Client: Here are an SprT-like domain-containing protein and an 81-residue minibinder designed against it.

Target: MSQILDKRFLRKLYDCYITLPPFCGWRMPPARKVTFEITDADDHYGLFIPYPMRIQITTQNDSFYLLCDTLLHEMVHLYLFYNGHTDYNQHGEKFKKLSAEVCDTLLLSHEHFG

Starting design: YYYREALEVAKEIEELLEEAKNSNDELVKRFRKLMKFLLKHFLEEIKNGKIKSEEDLEKEIKFFRRKAKLFKRLIKKAEKQ

Structure prediction before any mutation:
Amino acid sequence: MSQILDKRFLRKLYDCYITLPPFCGWRMPPARKVTFEITDADDHYGLFIPYPMRIQITTQNDSFYLLCDTLLHEMVHLYLFYNGHTDYNQHGEKFKKLSAEVCDTLLLSHEHFG
Amino acid sequence: YYYREALEVAKEIEELLEEAKNSNDELVKRFRKLMKFLLKHFLEEIKNGKIKSEEDLEKEIKFFRRKAKLFKRLIKKAEKQ
């Protein structure tokens, strides 16, 4: 079992990323307002769920490459929700634009981020 | 082959962490914190044999190389002001 997949690791990773571009220029909730959960689902890598704000990461994230991409992906959904966008749970134009900014800024693969 | 390459990229990142050790640039300091955190866990996984396949190790190497590239860019930008 990977040592990196636990709630404390996710929270620390989130704390680091919200201080870095592009997220540091975005209005993001502090980590204490977000619940981080680990689930055993095998049909998705992550989910953002509001009410309360939760980021769920599955055990399929067994590498830094996957885990970081998945967390950052869900952080874009979180941003859209936290800032009142009703399409926060869709991979629409807003999501795609912001995801491209994340990928360009952090040098991620645009194809694998989704 | 990939194990050797993984240790080479880890060494490159350790050198960057040392180069940025006394930086006054806030972005460099924040990114250094992230890199130190990720590298520590990467090395622990290698030491404990947690990365099993060559394909998985190749992906981790690519990930850390991209992070090293970004870190170098931030360090150079801070030097130019």

How does the design sit?

Consultant: It lays its second and third helices against a largely hydrophobic surface. On helix 2, binder L27, R30 and F31 meet target T19, L20 and P21, while L34 and F37 cover the target helix running from F9 to Y17. Binder L38, H41, F42 and E45 gather around target F64, as do E60, F63 and the binder's own F64 from helix 3. Further along, binder K69 and L70 reach target L107. All the structures and outcomes we discuss are computed, not measured. Each step is compared with the template, the best design so far.

Client: What does E60→Q do in helix 3?

Consultant: Predicted binding stays about the same, so the template stands. The glutamate hydrogen-bonds to the backbone of target F64 and Y65. Glutamine loses those bonds but rests against target S63 and Y65, and binder K52 picks up target D62, which may compensate.

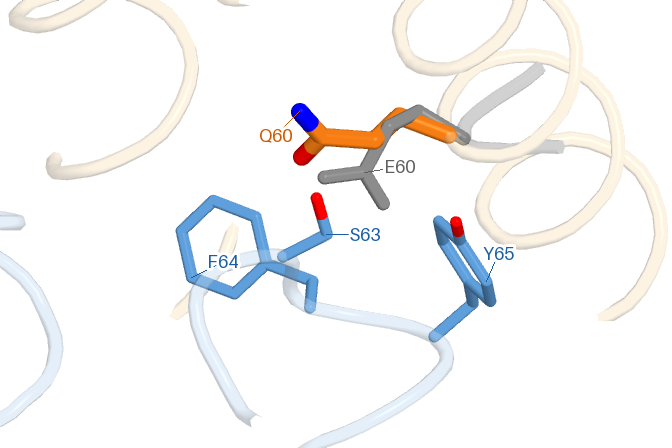
E60→Q beside target S63, F64 and Y65, with the old side chain gray, the new one orange and the target's residues blue. Throughout, dashed lines are the polar contacts of just the one model drawn; a bond that most other predictions lack is treated as absent in the text.

Client: And L27→D, in helix 2?

Consultant: That is predicted to weaken binding, and it is dropped. The leucine lies against the nonpolar ring of target P21. The variant has no reliable modelled placement, but a charged carboxylate is plausibly a poor partner for that ring.

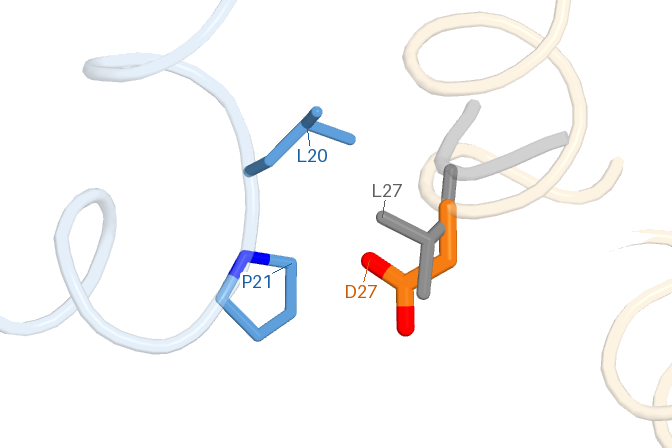
L27→D with target L20 and P21.

Client: What about L27→V?

Consultant: No real change in binding is predicted, and the template keeps its leucine. Valine still touches target P21, and binder R30 adds a contact with target L20. A smaller hydrophobic side chain appears sufficient here.

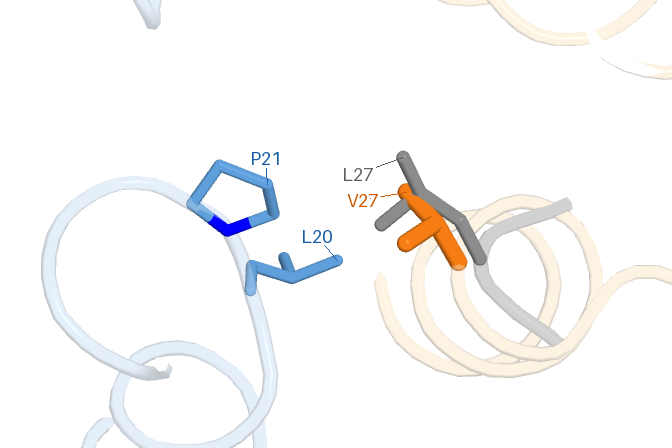
L27→V with target L20 and P21.

Client: How does R30→Y/F42→L fare?

Consultant: It is predicted to weaken binding sharply. In the template, R30 hydrogen-bonds to the backbone of target T19, and F42 leans on target F64. A rigid tyrosine might miss that bond, or leucine might cover the target's ring less well. With two mutations and no trustworthy pose, I cannot separate them.

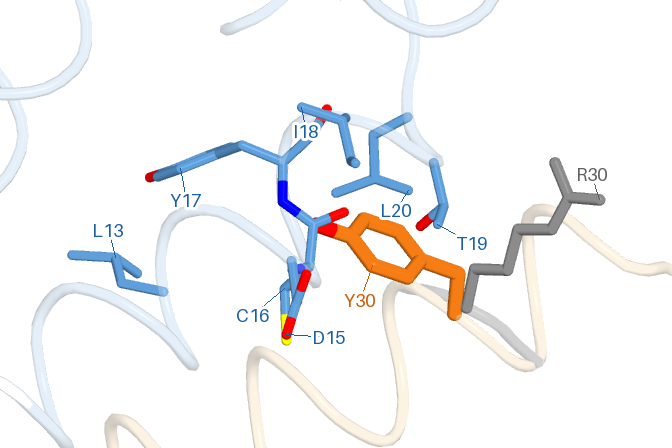
R30→Y, laid onto the earlier design's pose, near target C16, Y17, T19 and L20.

Client: Then F63→E/L70→F, both in helix 3?

Consultant: This pair is predicted to weaken binding greatly, leaving the binder's position uncertain. Binder F63 normally nestles among target F64, Y65 and C68, while L70 touches target L106 and L107. Burying a glutamate could be costly, and so could fitting a larger ring at 70; this step alone cannot say which.

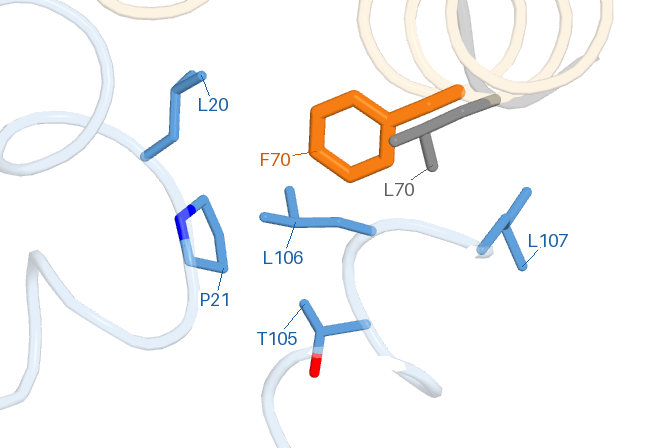
L70→F near target L20, P21, T105, L106 and L107.

Client: What happens with R66→V/L70→Y?

Consultant: Binding is predicted to hold roughly level, and neither mutation is kept. Valine settles against target L107, which the arginine only grazes. Tyrosine keeps L107 but gives up target L106, and binder K69 loses its hold on L107. This edge seems able to rearrange at little cost.

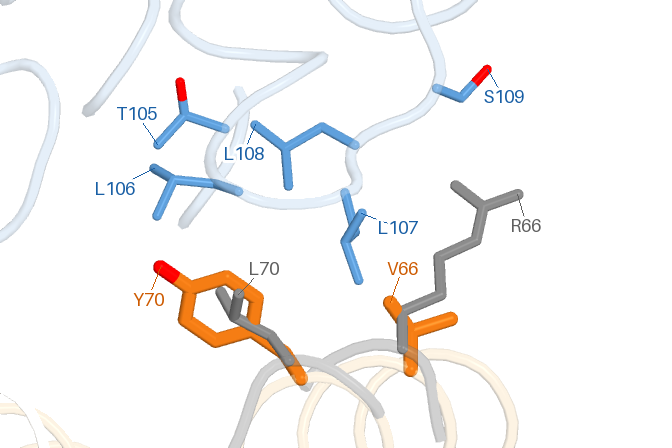
R66→V/L70→Y with target residues T105 through S109.

Client: And L70→F by itself?

Consultant: It leaves predicted binding essentially unchanged and is not adopted. Like tyrosine, phenylalanine touches target L107 without L106, and the binder K69 contact disappears. Since the ring is tolerated alone, F63→E becomes the likelier cause of the earlier pair's large drop.

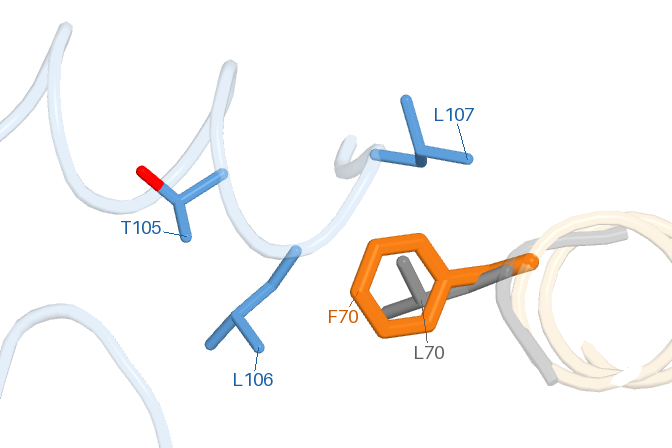
L70→F with target T105, L106 and L107.

Client: Where does R30→F/K69→L land?

Consultant: Far below the template: it is predicted to weaken binding severely, with no dependable pose. Phenylalanine's side chain cannot make the arginine's hydrogen bond to target T19, and the contact between binder K69 and target L107 has already proved dispensable. I suspect the ring at 30, though neither aromatic replacement there comes alone.

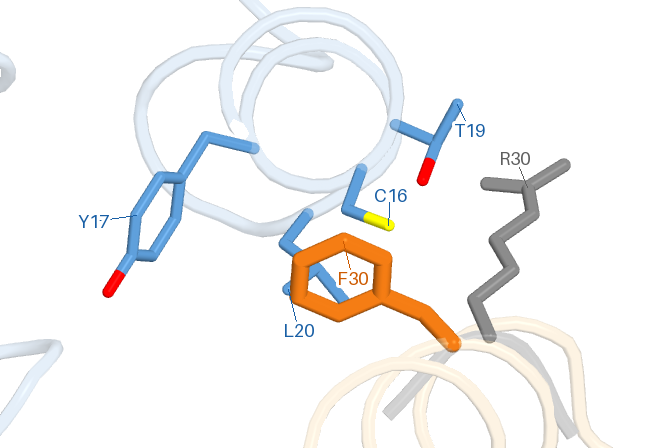
R30→F, laid onto the earlier design's pose, near target C16, Y17, T19 and L20.

Client: What about R73→T, further along helix 3?

Consultant: The prediction is for much the same binding, so the template stays. The arginine only brushes target L107, and threonine makes no lasting contact with the target. There is apparently little to lose here.

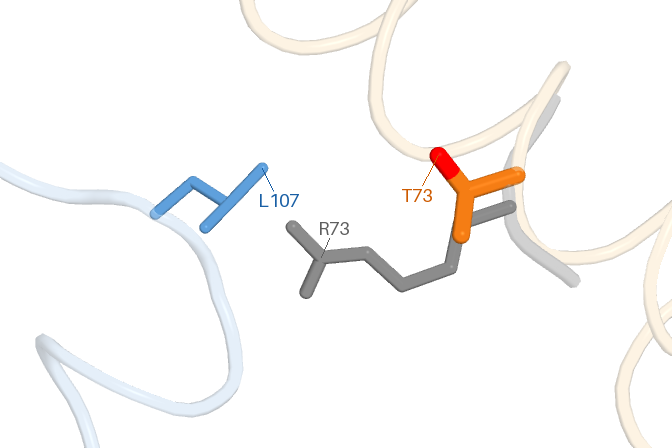
R73→T with target L107.

Client: How about K59→L/L70→M?

Consultant: The pair is predicted to be neutral for binding and is left behind. Flexible methionine preserves the contacts with target L106 and L107, while leucine at 59 gives up only a glancing touch on target Y65. A few other contacts slip, including binder H41 on target I4, without evident cost.

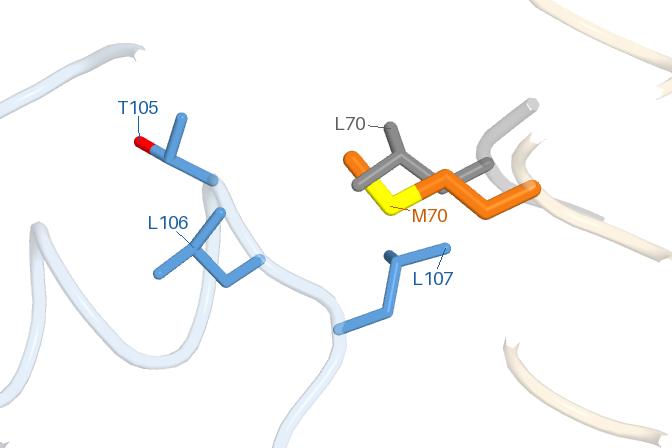
L70→M with target T105, L106 and L107.

Client: And K50→V, in the loop between the two helices?

Consultant: It is predicted to strengthen binding and becomes the template. The lysine has no consistent target contact, and valine merely skims target M1. Elsewhere, binder K67 gains a hydrogen bond to target Y17, while H41 loses target I4. Valine's own contact hardly explains the gain; the loop may instead alter how the helices sit.

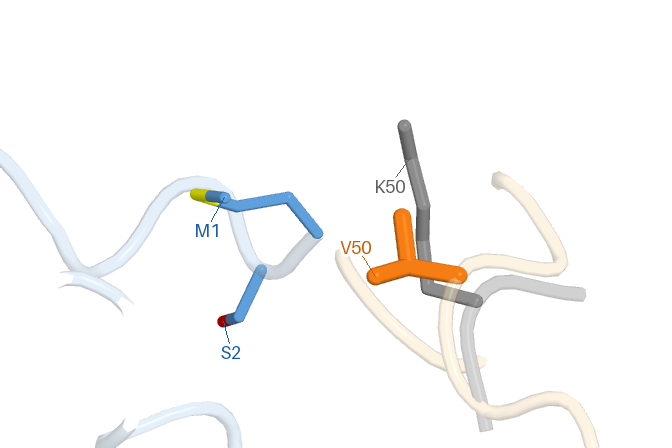
K50→V with target M1 and S2.

Client: With V50 in place, what does F37→Y/F42→H do?

Consultant: It is predicted to weaken binding drastically, and the complex has no well-defined arrangement. Binder F37 lies against target F9, K12 and L13, and F42 against target F64. Both mutations put polar atoms into largely nonpolar contacts, so either could be responsible.

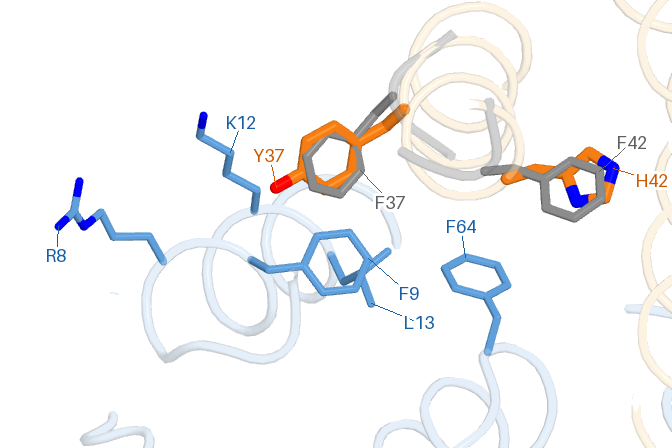
F37→Y/F42→H with target R8, F9, K12, L13 and F64.

Client: What comes of E60→K/K69→Q?

Consultant: A steep loss of binding is predicted, without a credible pose. Binder E60 accepts hydrogen bonds from the backbone of target F64 and Y65, which lysine's side chain cannot do. Neutral glutamine is tolerated at 60, so the positive charge may matter more than the lost bonds. Still, K69→Q, beside target L107, could contribute.

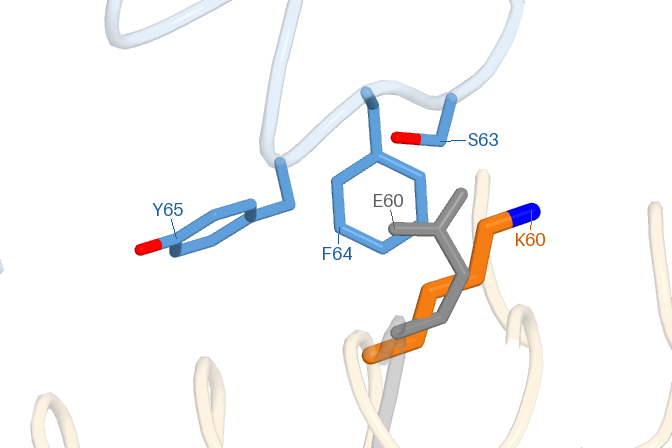
E60→K with target S63, F64 and Y65.

Client: And L27→R?

Consultant: It is predicted to weaken binding heavily. Arginine still reaches target P21, and binder D56, K59 and E60 even gain contacts with target Y65, so the contacts do not explain the loss. Alongside aspartate and valine, though, it suggests that position 27 wants a nonpolar side chain rather than either charge.

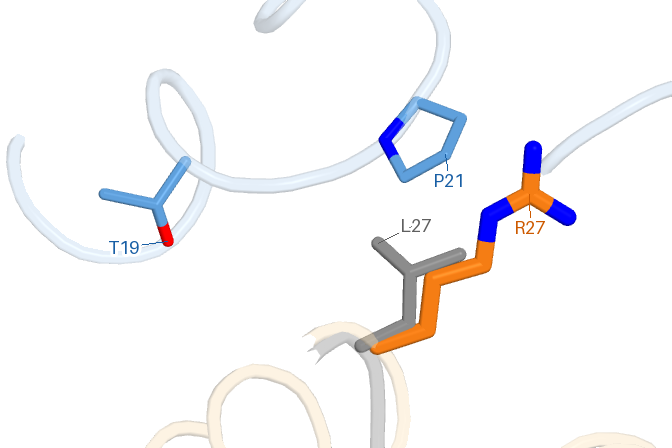
L27→R with target T19 and P21.

Client: What about the binder's F64→Y?

Consultant: That single added hydroxyl is predicted to weaken binding by a wide margin. Tyrosine still meets target F64, but binder F42 and E45 both lose that ring, and E60 loses target S63. New contacts with target I4, Y65 and L107 do not make up for it. The hydroxyl probably disturbs a closely fitted cluster.

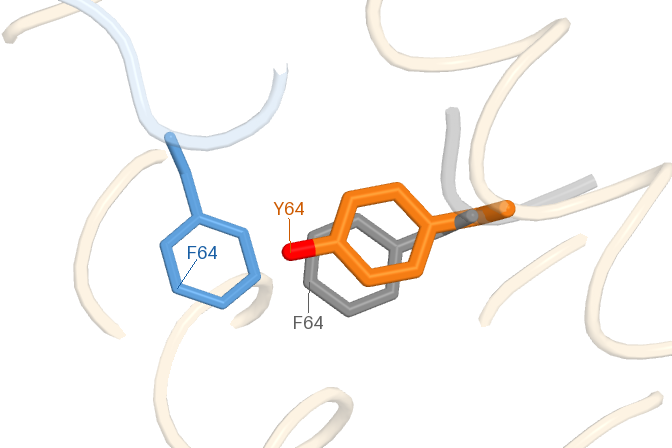
Binder F64→Y with target F64.

Client: How does F31→P turn out?

Consultant: Binding is predicted to weaken dramatically, with no convincing placement left. Binder F31 rests on target L20. Proline removes that ring and cannot donate the backbone hydrogen bond a helix relies on, so it may damage both the contact and helix 2.

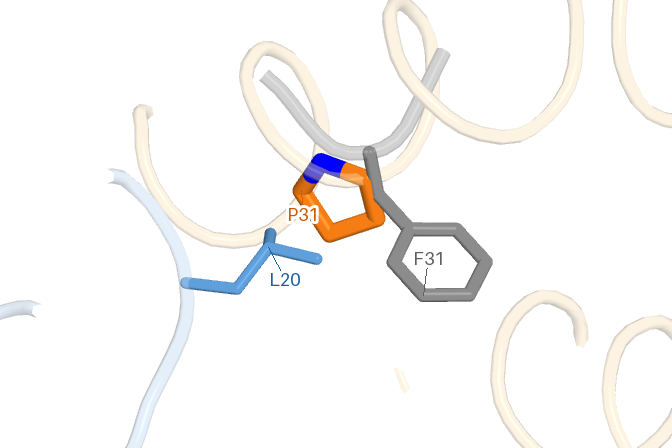
F31→P with target L20.

Client: And R30→N/H41→N?

Consultant: Together they are predicted to strengthen binding, and both join V50 in the template. N30 keeps the hydrogen bond to the backbone of target T19 with a much shorter side chain. N41 retains target F9 and F64 and recovers I4. Elsewhere, binder K52 hydrogen-bonds to the backbone of target D62, D56 bonds to target Y65, and K59 leans on that tyrosine. Compact amides seem to fit, but neither can be credited alone.

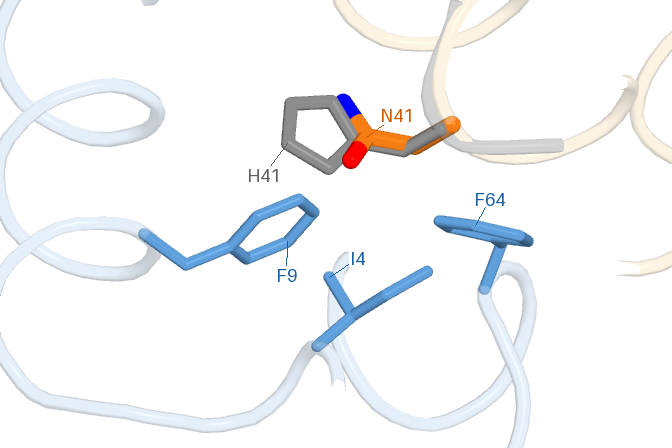
H41→N with target I4, F9 and F64.

Client: What does E60→D do?

Consultant: It is predicted to strengthen binding greatly and is carried forward. Aspartate keeps both hydrogen bonds to the backbone of target F64 and Y65, and still touches target S63 and F64. Meanwhile binder N41 and E44 gain hydrogen bonds to target Q3, and E45 to its backbone. Presenting the same carboxylate on a shorter arm may seat the binder so that helix 2 engages the target's N-terminus.

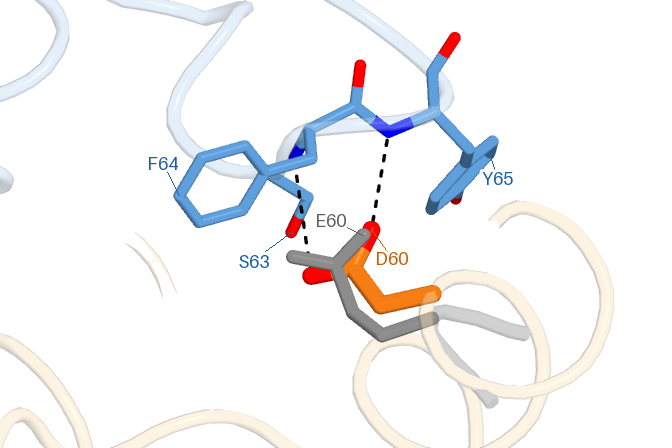
E60→D with target S63, F64 and Y65.

Client: Which design is best overall?

Consultant: The one carrying R30→N/H41→N/K50→V/E60→D. It has a confidently modelled interface and is predicted to bind far more strongly than the starting design.

Final design: YYYREALEVAKEIEELLEEAKNSNDELVKNFRKLMKFLLKNFLEEIKNGVIKSEEDLEKDIKFFRRKAKLFKRLIKKAEKQ

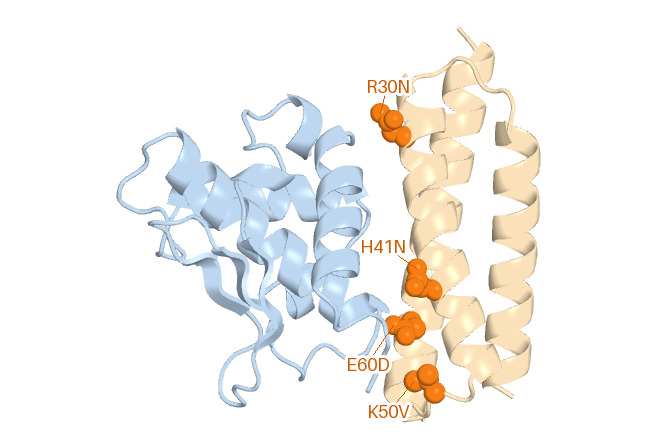
The whole final complex, with the target pale blue, the binder pale orange and the side chains that differ from the start as orange spheres.

Client: So what does this target want from a binder?

Consultant: The predictions favor a hydrophobic core with short polar side chains around it. Target F64 is the hub, surrounded by binder L38, F42, F63 and F64. Binder F31, L34 and F37 extend that surface across target L20, Y17, C16, L13 and F9, although L34 and L38 are never varied. Position 27 does best with leucine or valine against target P21.

At the rim, they favor aspartate at binder 60, accepting hydrogen bonds from the backbone of target F64 and Y65, and the asparagine pair at 30 and 41, bonding to target T19 and Q3. Valine is preferred to lysine at loop position 50, for unclear reasons. Binder 66, 70 and 73, near target L107, tolerate change without a predicted gain.

They argue against charge at binder 27, proline at 31 and tyrosine at 64. On evidence from paired mutations only, they also disfavor glutamate at 63, lysine at 60, aromatic rings at 30, and replacing the phenylalanines at 37 and 42.